How can a small helical protein grip a surface where greasy side chains lie among charged ones? The HD domain-containing protein from Micromonospora sp. KC213 poses this problem with a largely helical site, where tryptophan, phenylalanine and methionine are flanked by aspartates and arginines.

Target sequence: MSWSGTITASCSCWGTGTRRATLTRVDRALLDRALTDTAQVRPLSENIAALLREVSAPPRLAAHLRAVHDVAWQLTEAIVTMYPALRFDREEVLFGAATHDIGKTIHIAELSQPGVRHEQAGYELLIESGVEQRLARFAANHGTWTMPDISTEDLLVSLADKIWKAKRVPDLEDRIIQRICDITGESRWQVFMNLDGLLDRIARGADARLAFQNRYPVA

Starting minibinder, 90 residues: SDEEDAGLSPGERAKKRAIEALIHKGNSLIRFYAFIQRSAAKTKKKAEESDGDEDEEEEIAAQIAETIEMERVLREMVAQLIADTKEVLA

Backbone model:
């Protein structure tokens, strides 16, 4: 691999050069607080926190990613405990949850408005930061779950991204139920009840997670 | 919808989420009842096709016991939905 241009702290060597000129000192201090605040949600791993600092993620985005990561942690912990025969890479899911919206660093309006421009931009940002395609894919694909060859990890990242604010998506949940049934041989009604109860319990934390996120500014 | 939440106060959003949770639990009851109906239909068909084999009769008895357990779980779900509805409306 050869670099033909300049590498910046925000991984902006392709298509993002103007972002460097607009960073503020206040946003950097607030980002550090958003990443270190332990009141409500688990911390990110140090390498993911460093990545968010490197790209100068908006403080609200960092808080959002921590909230979804915390849900992914609870979800995967419970699934590993209840269904140890279901094989998936838990660290991959946690990374995906912590980085899925990273492209909102570039498309900041999508923190408060609907849009999908952050998906491709997030993927490209992660690749430019040295993240392998396998781990970067969640930035691009977290909004859909009907694609062929979708993995268990893809489904779990998308599910965490719905449950963090208590959104229930029966089609997505059913796909996960089917995966568990196919691997474990357990009855569908029991898997349905166990997953439905787990998601209900995690969803009860939605108000606290939203309050945590809203402590931090968009810009 | 998600965009319509932007005009709501925190208390209004919490109430909306509580109502949506009740609706979801009702839908879960309906889906669970469908599991019971399918389980009962499978057991009936297996019993009609059985020739008295001892292993098959044991399987049929286990299926009946499972359907009975599902009915018990359904009654608990109904009781819990009633209790949750009272809490939200209080």
């Amino acid at each position: 691999m050869s670099w033909s241009g300049t590498i910046t702290a925000s991984c902006s060597c392709w298509g993002t050069g103007t972002r460097r000129a607009t960073l503020t000192r206040v946003d950097r201090a607030l980002l550090d607080r958003a990443l270190t605040d332990t009141a409500q949600v688990r911390p990110l791993s140090e390498n993911i926190a460093a990545l968010l600092r490197e790209v100068s993620a908006p403080p609200r985005l960092a808080a959002h990613l921590r909230a979804v990561h915390d849900v992914a942690w609870q979800l995967t912990e419970a699934i590993v405990t209840m269904y140890p025969a279901l094989r998936f890479d838990r660290e991959e899911v946690l990374f995906g949850a912590a980085t899925h919206d990273i492209g909102k660093t570039i498309h900041i309006a999508e923190l408060s408005q609907p849009g999908v421009r952050h998906e491709q931009a997030g993927y490209e940002l992660l690749i430019e930061s040295g993240v392998e395609q396998r781990l970067a894919r969640f930035a691009a694909n977290h909004g859909t779950w009907t694609m062929p060859d979708i993995s268990t990890e893809d489904l779990l990242v998308s599910l965490a991204d719905k449950i963090w604010k208590a959104k229930r998506v029966p089609d997505l949940e059913d796909r996960i139920i089917q995966r568990i049934c196919d691997i474990t041989g357990e009855s569908r009604w029991q898997v349905f009840m166990n997953l439905d109860g787990l998601l209900d319990r995690i969803a009860r934390g939605a108000d606290a997670r939203l309050a945590f996120q809203n402590r931090y500014p968009v810009a | 919808s998600d965009e319509e939440d932007a005009g709501l106060s925190p208390g209004e959003r919490a109430k909306k989420r509580a109502i949506e949770a009740l609706i979801h639990k009702g839908n879960s009851l309906i889906r669970f009842y469908a599991f019971i109906q399918r389980s009962a239909a499978k057991t009936k068909k297996k019993a009609e096709e059985s020739d008295g084999d001892e292993d098959e009769e044991e399987e049929i008895a286990a299926q009946i016991a499972e359907t009975i357990e599902m009915e018990r779980v359904l009654r608990e779900m109904v009781a819990q939905l009633i209790a949750d509805t009272k809490e939200v409306l209080a």

All structures and outcomes here come from computation, and none has been measured in an experiment. Each variant is made from and compared with the parent, the best design so far.

Do E3D and F35E hurt binding? Binder E3, in helix 1, rests against target P114, and F35, in helix 2, against target R188, W189 and F192. Yes, they hurt predicted binding badly. D3 has no lasting contact, and E35 only grazes R188. Trading a ring for a charge beside two aromatics is the likely cost, though E3D may contribute.

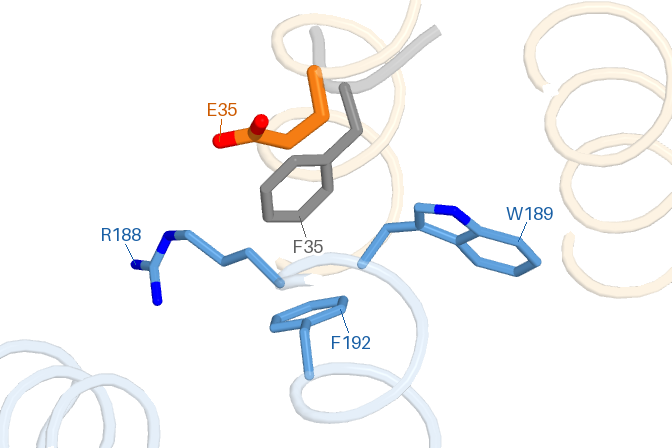
F35E beside target R188, W189 and F192, with the old side chain gray, the new one orange and target residues blue. Dashes in these pictures mark polar contacts in a single prediction; the discussion ignores those that don't recur across predictions.

What happens to binding when the binder carries A34G in helix 2 and D55E in helix 3? Neither original residue keeps contact with the target. Predicted binding improves, and this variant becomes the parent. The new residues also stay off the target, while binder R31 moves near the like-charged target R188. These contacts do not explain the gain.

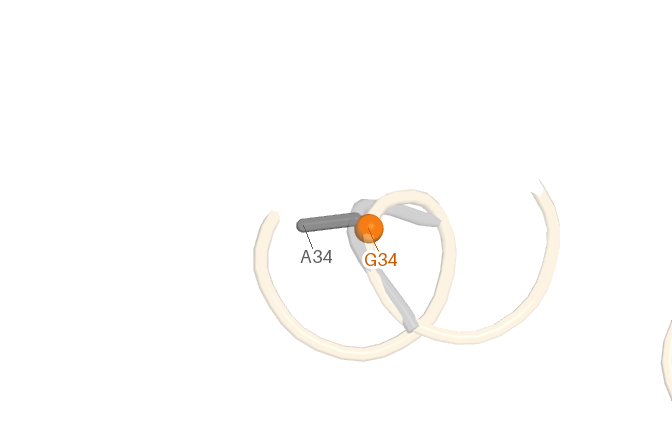
A34G, with no target residue near enough to draw.

Is binding impaired by S1F and E4W? Binder S1, in a loop, brushes target H64, D101 and K104, while E4, in helix 1, has no stable partner. No, predicted binding is preserved, and the parent stays. F1 lies against target H64, L111 and Q213, and W4 remains unengaged. Added contact at a presumably flexible chain end seems to be worth little.

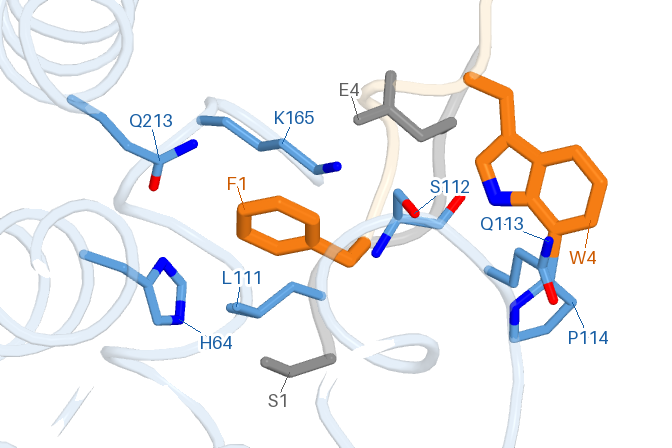
S1F and E4W near target H64, L111 and Q213, with the parent laid onto the new pose.

Do F35R and E66H hurt binding? Binder F35 sits against target R188, W189 and F192, while E66, in helix 3, leans on W189 and hydrogen-bonds to it. Yes, modelled binding suffers greatly. The variant cannot be placed reliably, so its contacts are unknown. A charge at 35 may suit the aromatic patch poorly, but losing E66 could matter as much.

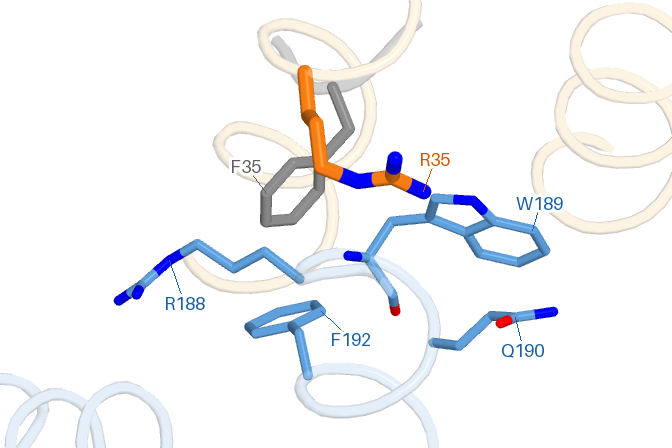
F35R laid onto the parent's pose, beside target R188, W189, Q190 and F192.

What happens to binding with S1A and M70R? Binder S1 lightly touches target H64, D101 and K104, and M70, in helix 3, rests on target W189. Predicted binding deteriorates sharply, and no dependable pose emerges. Arginine may be awkward beside W189 and the positive target R188, although its effect is not separated from that of S1A.

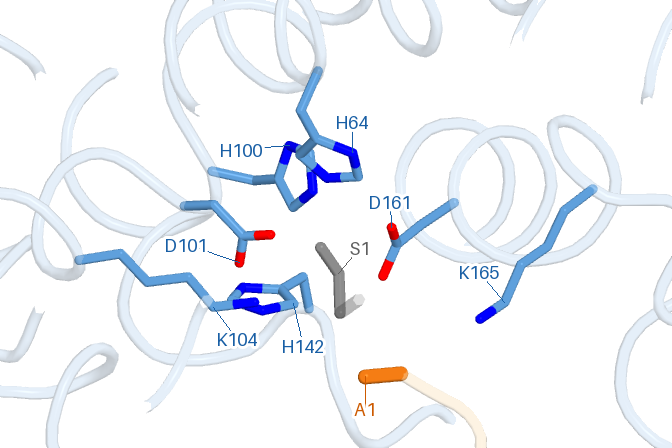
S1A laid onto the parent's pose, with target residues including H64, D101 and K104.

Is binding impaired by F35W and V73A? Binder F35 contacts target R188, W189 and F192, and V73, in helix 3, just reaches target M193. No, computed binding holds about level, and the parent is kept. W35 covers W189 and F192, while A73 skims W189 and M193. Binder K25 gains a salt bridge to target D200, but binder S28 loses its hydrogen bond to target D196, and R31 leaves F192. Another aromatic can apparently serve at 35.

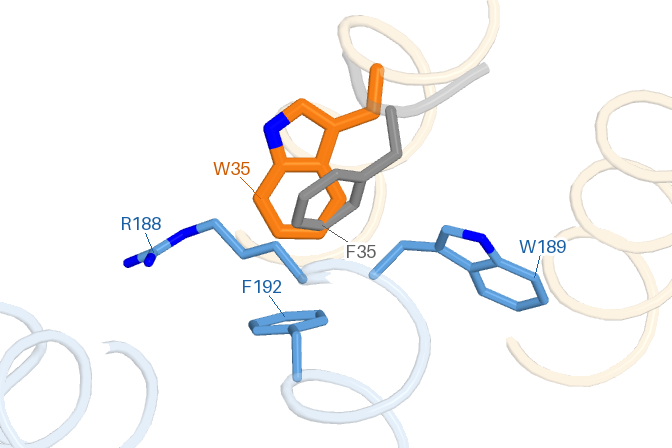
F35W beside target R188, W189 and F192.

Do E66A and M70V hurt binding? Both original binder residues lie against target W189, and E66 hydrogen-bonds to it. Yes, the predicted loss is large, and the binder has no trustworthy placement. Shortening both side chains plausibly weakens the hold of helix 3 on the tryptophan.

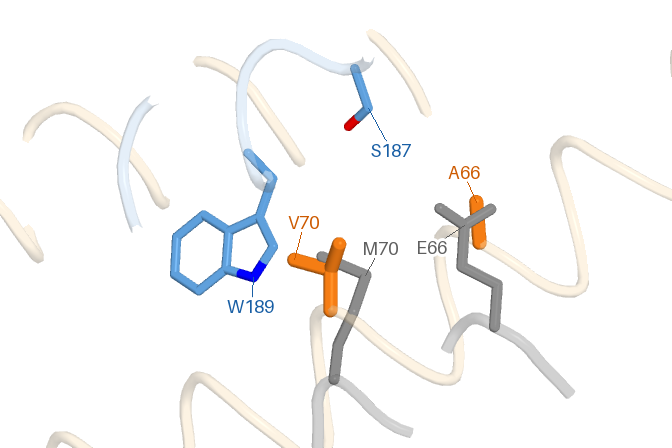
E66A and M70V beside target S187 and W189.

What happens to binding when the binder carries H24R and I60V? H24, in helix 2, rests on target R168 and hydrogen-bonds to it and to D196, while I60, in helix 3, has no regular contact. Binding is predicted to improve, and both mutations pass into the parent. V60 stays clear, and R24 only brushes target A166, R168 and A203. The pose shifts, however: binder R31 trades the neighborhood of target R188 for that of R168, meets P170 and forms a salt bridge with E173. The gain may come from this rearrangement.

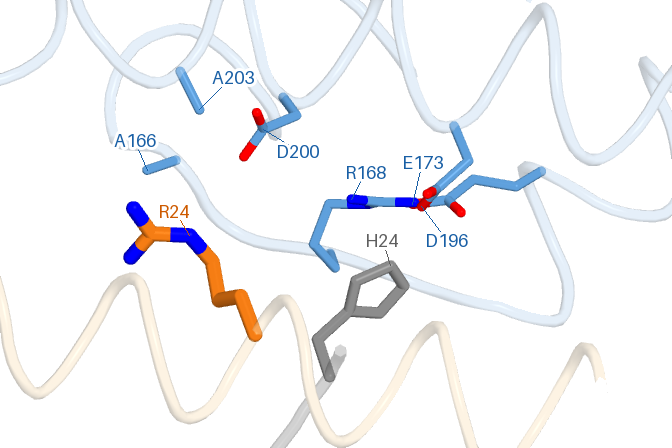
H24R among target residues including A166, R168, D196 and A203.

Is binding impaired by E66L and M70A? In the parent, both positions contact target W189, with E66 supplying a hydrogen bond. Yes, modelled binding is severely impaired. A70 still meets W189, but L66 merely grazes it and target Q190. This suggests that losing glutamate's polar contact is the larger problem, though neither mutation is tested alone.

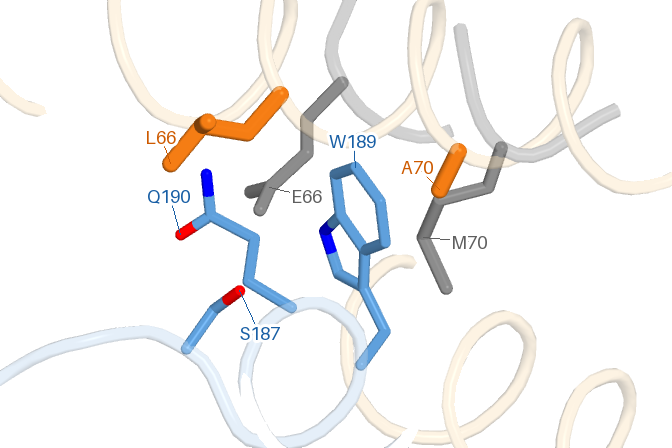
E66L and M70A beside target S187, W189 and Q190.

Do F32Y and M77K hurt binding? Binder F32, in helix 2, nestles against target W189, F192 and M193, and M77, in helix 3, also meets M193. Yes, predicted binding falls steeply. Y32 keeps the same partners, while K77 hardly reaches M193. Both mutations bring polar groups to a greasy patch, and either could be costly to strip of water.

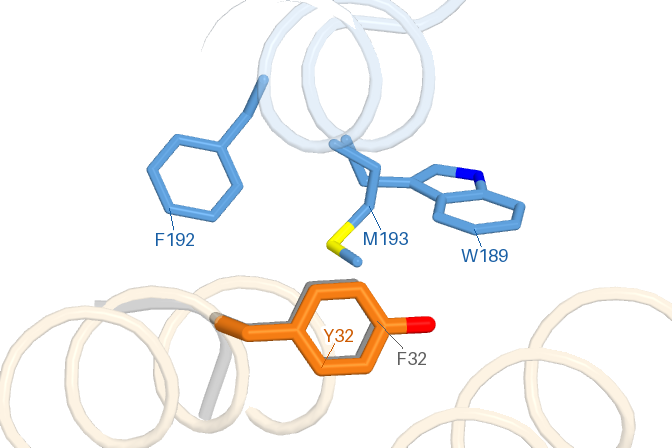
F32Y beside target W189, F192 and M193.

What happens to binding with E3R and M70F? Binder E3 has no persistent contact in this parent, and M70 lies on target W189. Binding is expected to stay level, so neither is kept. R3 remains free, and F70 contacts target R188 and W189. The pose shifts, breaking the salt bridges from binder R17 to target D207 and from binder R31 to target E173, which may offset the added packing.

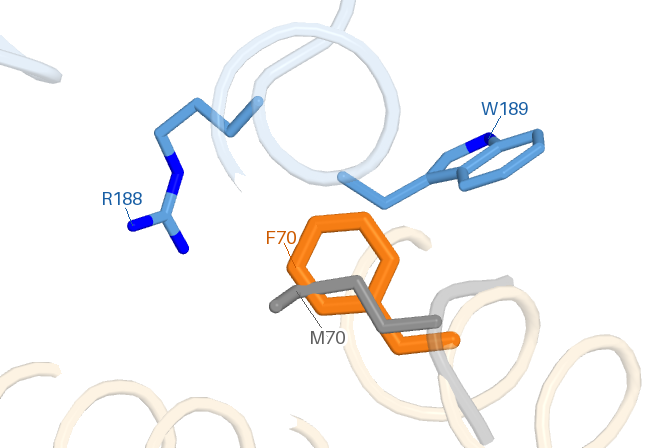
M70F beside target R188 and W189, with the parent laid onto the new pose.

Is binding impaired by K25H and F35M? Binder K25, in helix 2, sits near the like-charged target R204, and F35 covers target R188, W189 and F192. No, it is preserved in the prediction, and the parent stands. Target D200 gains a hydrogen bond from H25 and a salt bridge with binder R24. M35 retains W189 and F192, suggesting that nonpolar bulk matters more here than a ring.

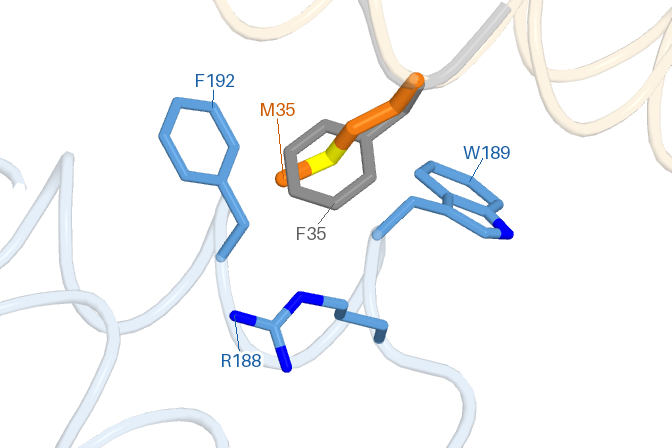
F35M beside target R188, W189 and F192.

Do M70Q and V73E hurt binding? Both binder residues rest on target W189 in this parent. No, predicted binding is essentially unchanged, and the mutations are dropped. Both replacements keep that contact, and E73 adds a hydrogen bond to W189. The pose shifts, and binder R17 and S28 lose their links to target D207 and D196. This side of the tryptophan seems to tolerate some polarity, perhaps because its ring NH can donate a hydrogen bond.

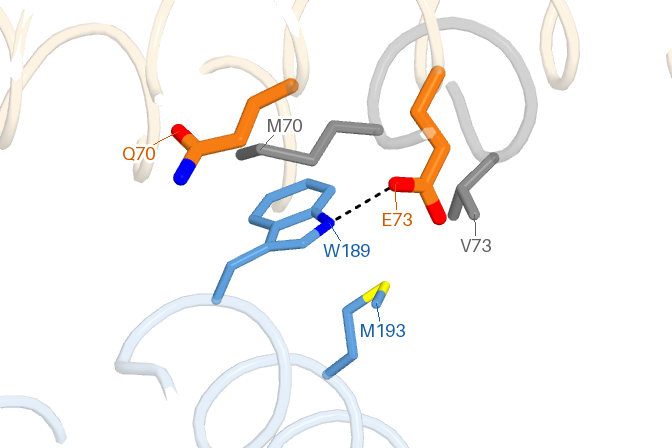
M70Q and V73E beside target W189 and M193.

What happens to binding when the binder carries R24W and M70F? R24 skims target A166, R168 and A203, and M70 contacts target W189. Computed binding deteriorates greatly. F70 stays on W189, and W24 presses against target D200 and R204. In the shifted pose, binder R17 loses its salt bridge, and R31 exchanges target E173 for D196 and D200. Since M70F is tolerated alongside E3R, the likelier cause is a bulky tryptophan among charged residues.

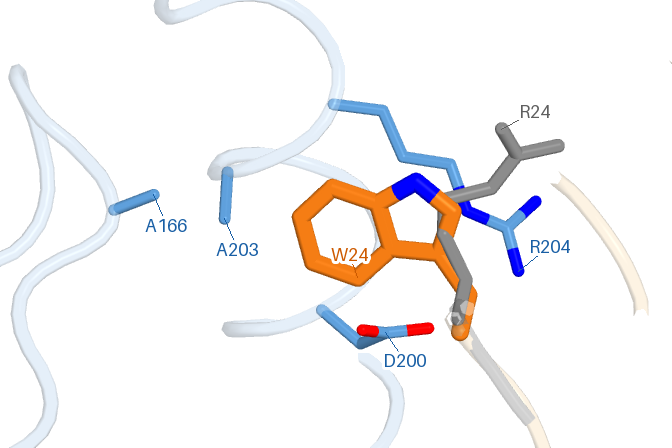
R24W beside target A166, D200, A203 and R204, with the parent laid onto the new pose.

Is binding impaired by S28T and M70S? Binder S28, in helix 2, hydrogen-bonds to target D196, and M70 rests on target W189. Not at all; predicted binding is enhanced, and both are kept. T28 retains the hydrogen bond and adds contact with target M193, while S70 only grazes W189. The pose shifts, bringing binder R24 against target R204 and binder R31 against target R168, as the salt bridges to target D207 and E173 break. Threonine's extra methyl group plausibly helps, but the two mutations cannot be credited separately.

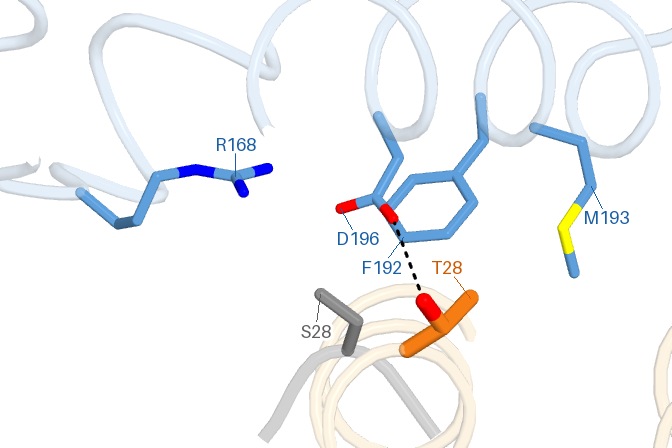
S28T beside target R168, F192, M193 and D196.

The best design overall carries H24R, S28T, A34G, D55E, I60V and M70S. It is predicted to bind far better than the start, with a confidently modelled interface.

Final sequence: SDEEDAGLSPGERAKKRAIEALIRKGNTLIRFYGFIQRSAAKTKKKAEESDGDEEEEEEVAAQIAETIESERVLREMVAQLIADTKEVLA

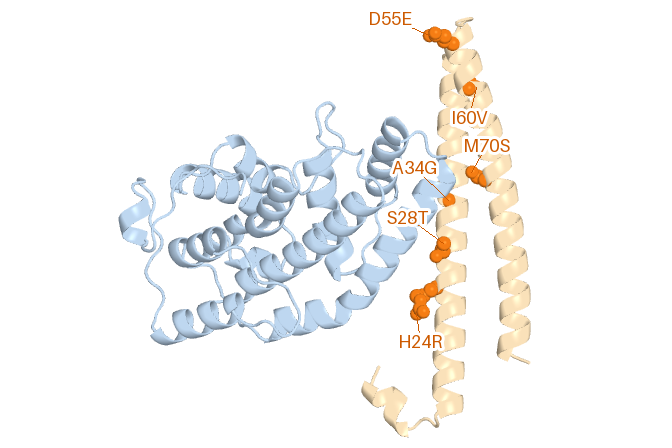
The whole final complex, with the target pale blue, the binder pale orange and side chains that differ from the start as orange spheres.

The predictions favor a nonpolar center on this target. Binder F32 covers target W189, F192 and M193, supported by binder V73 on W189 and M77 on M193. Binder F35 lies against target D174, I177, R188 and F192, and tryptophan or methionine also appears acceptable there. At binder 28, threonine offers both a hydrogen bond to target D196 and packing against M193.

Around that center, the models favor polar partners. Binder R31 forms salt bridges with target D196 and D200, and binder R38 with target D174. Binder S39 hydrogen-bonds to target R188, and binder E66 to that residue's backbone. Position 70 is more permissive, accepting serine, glutamine or phenylalanine in some pairings.

The predictions argue against a charge at binder 35, replacing E66, arginine at 70, tryptophan at 24, and adding polarity at 32 and 77 together. Each of these warnings is inferred from mutations made in pairs.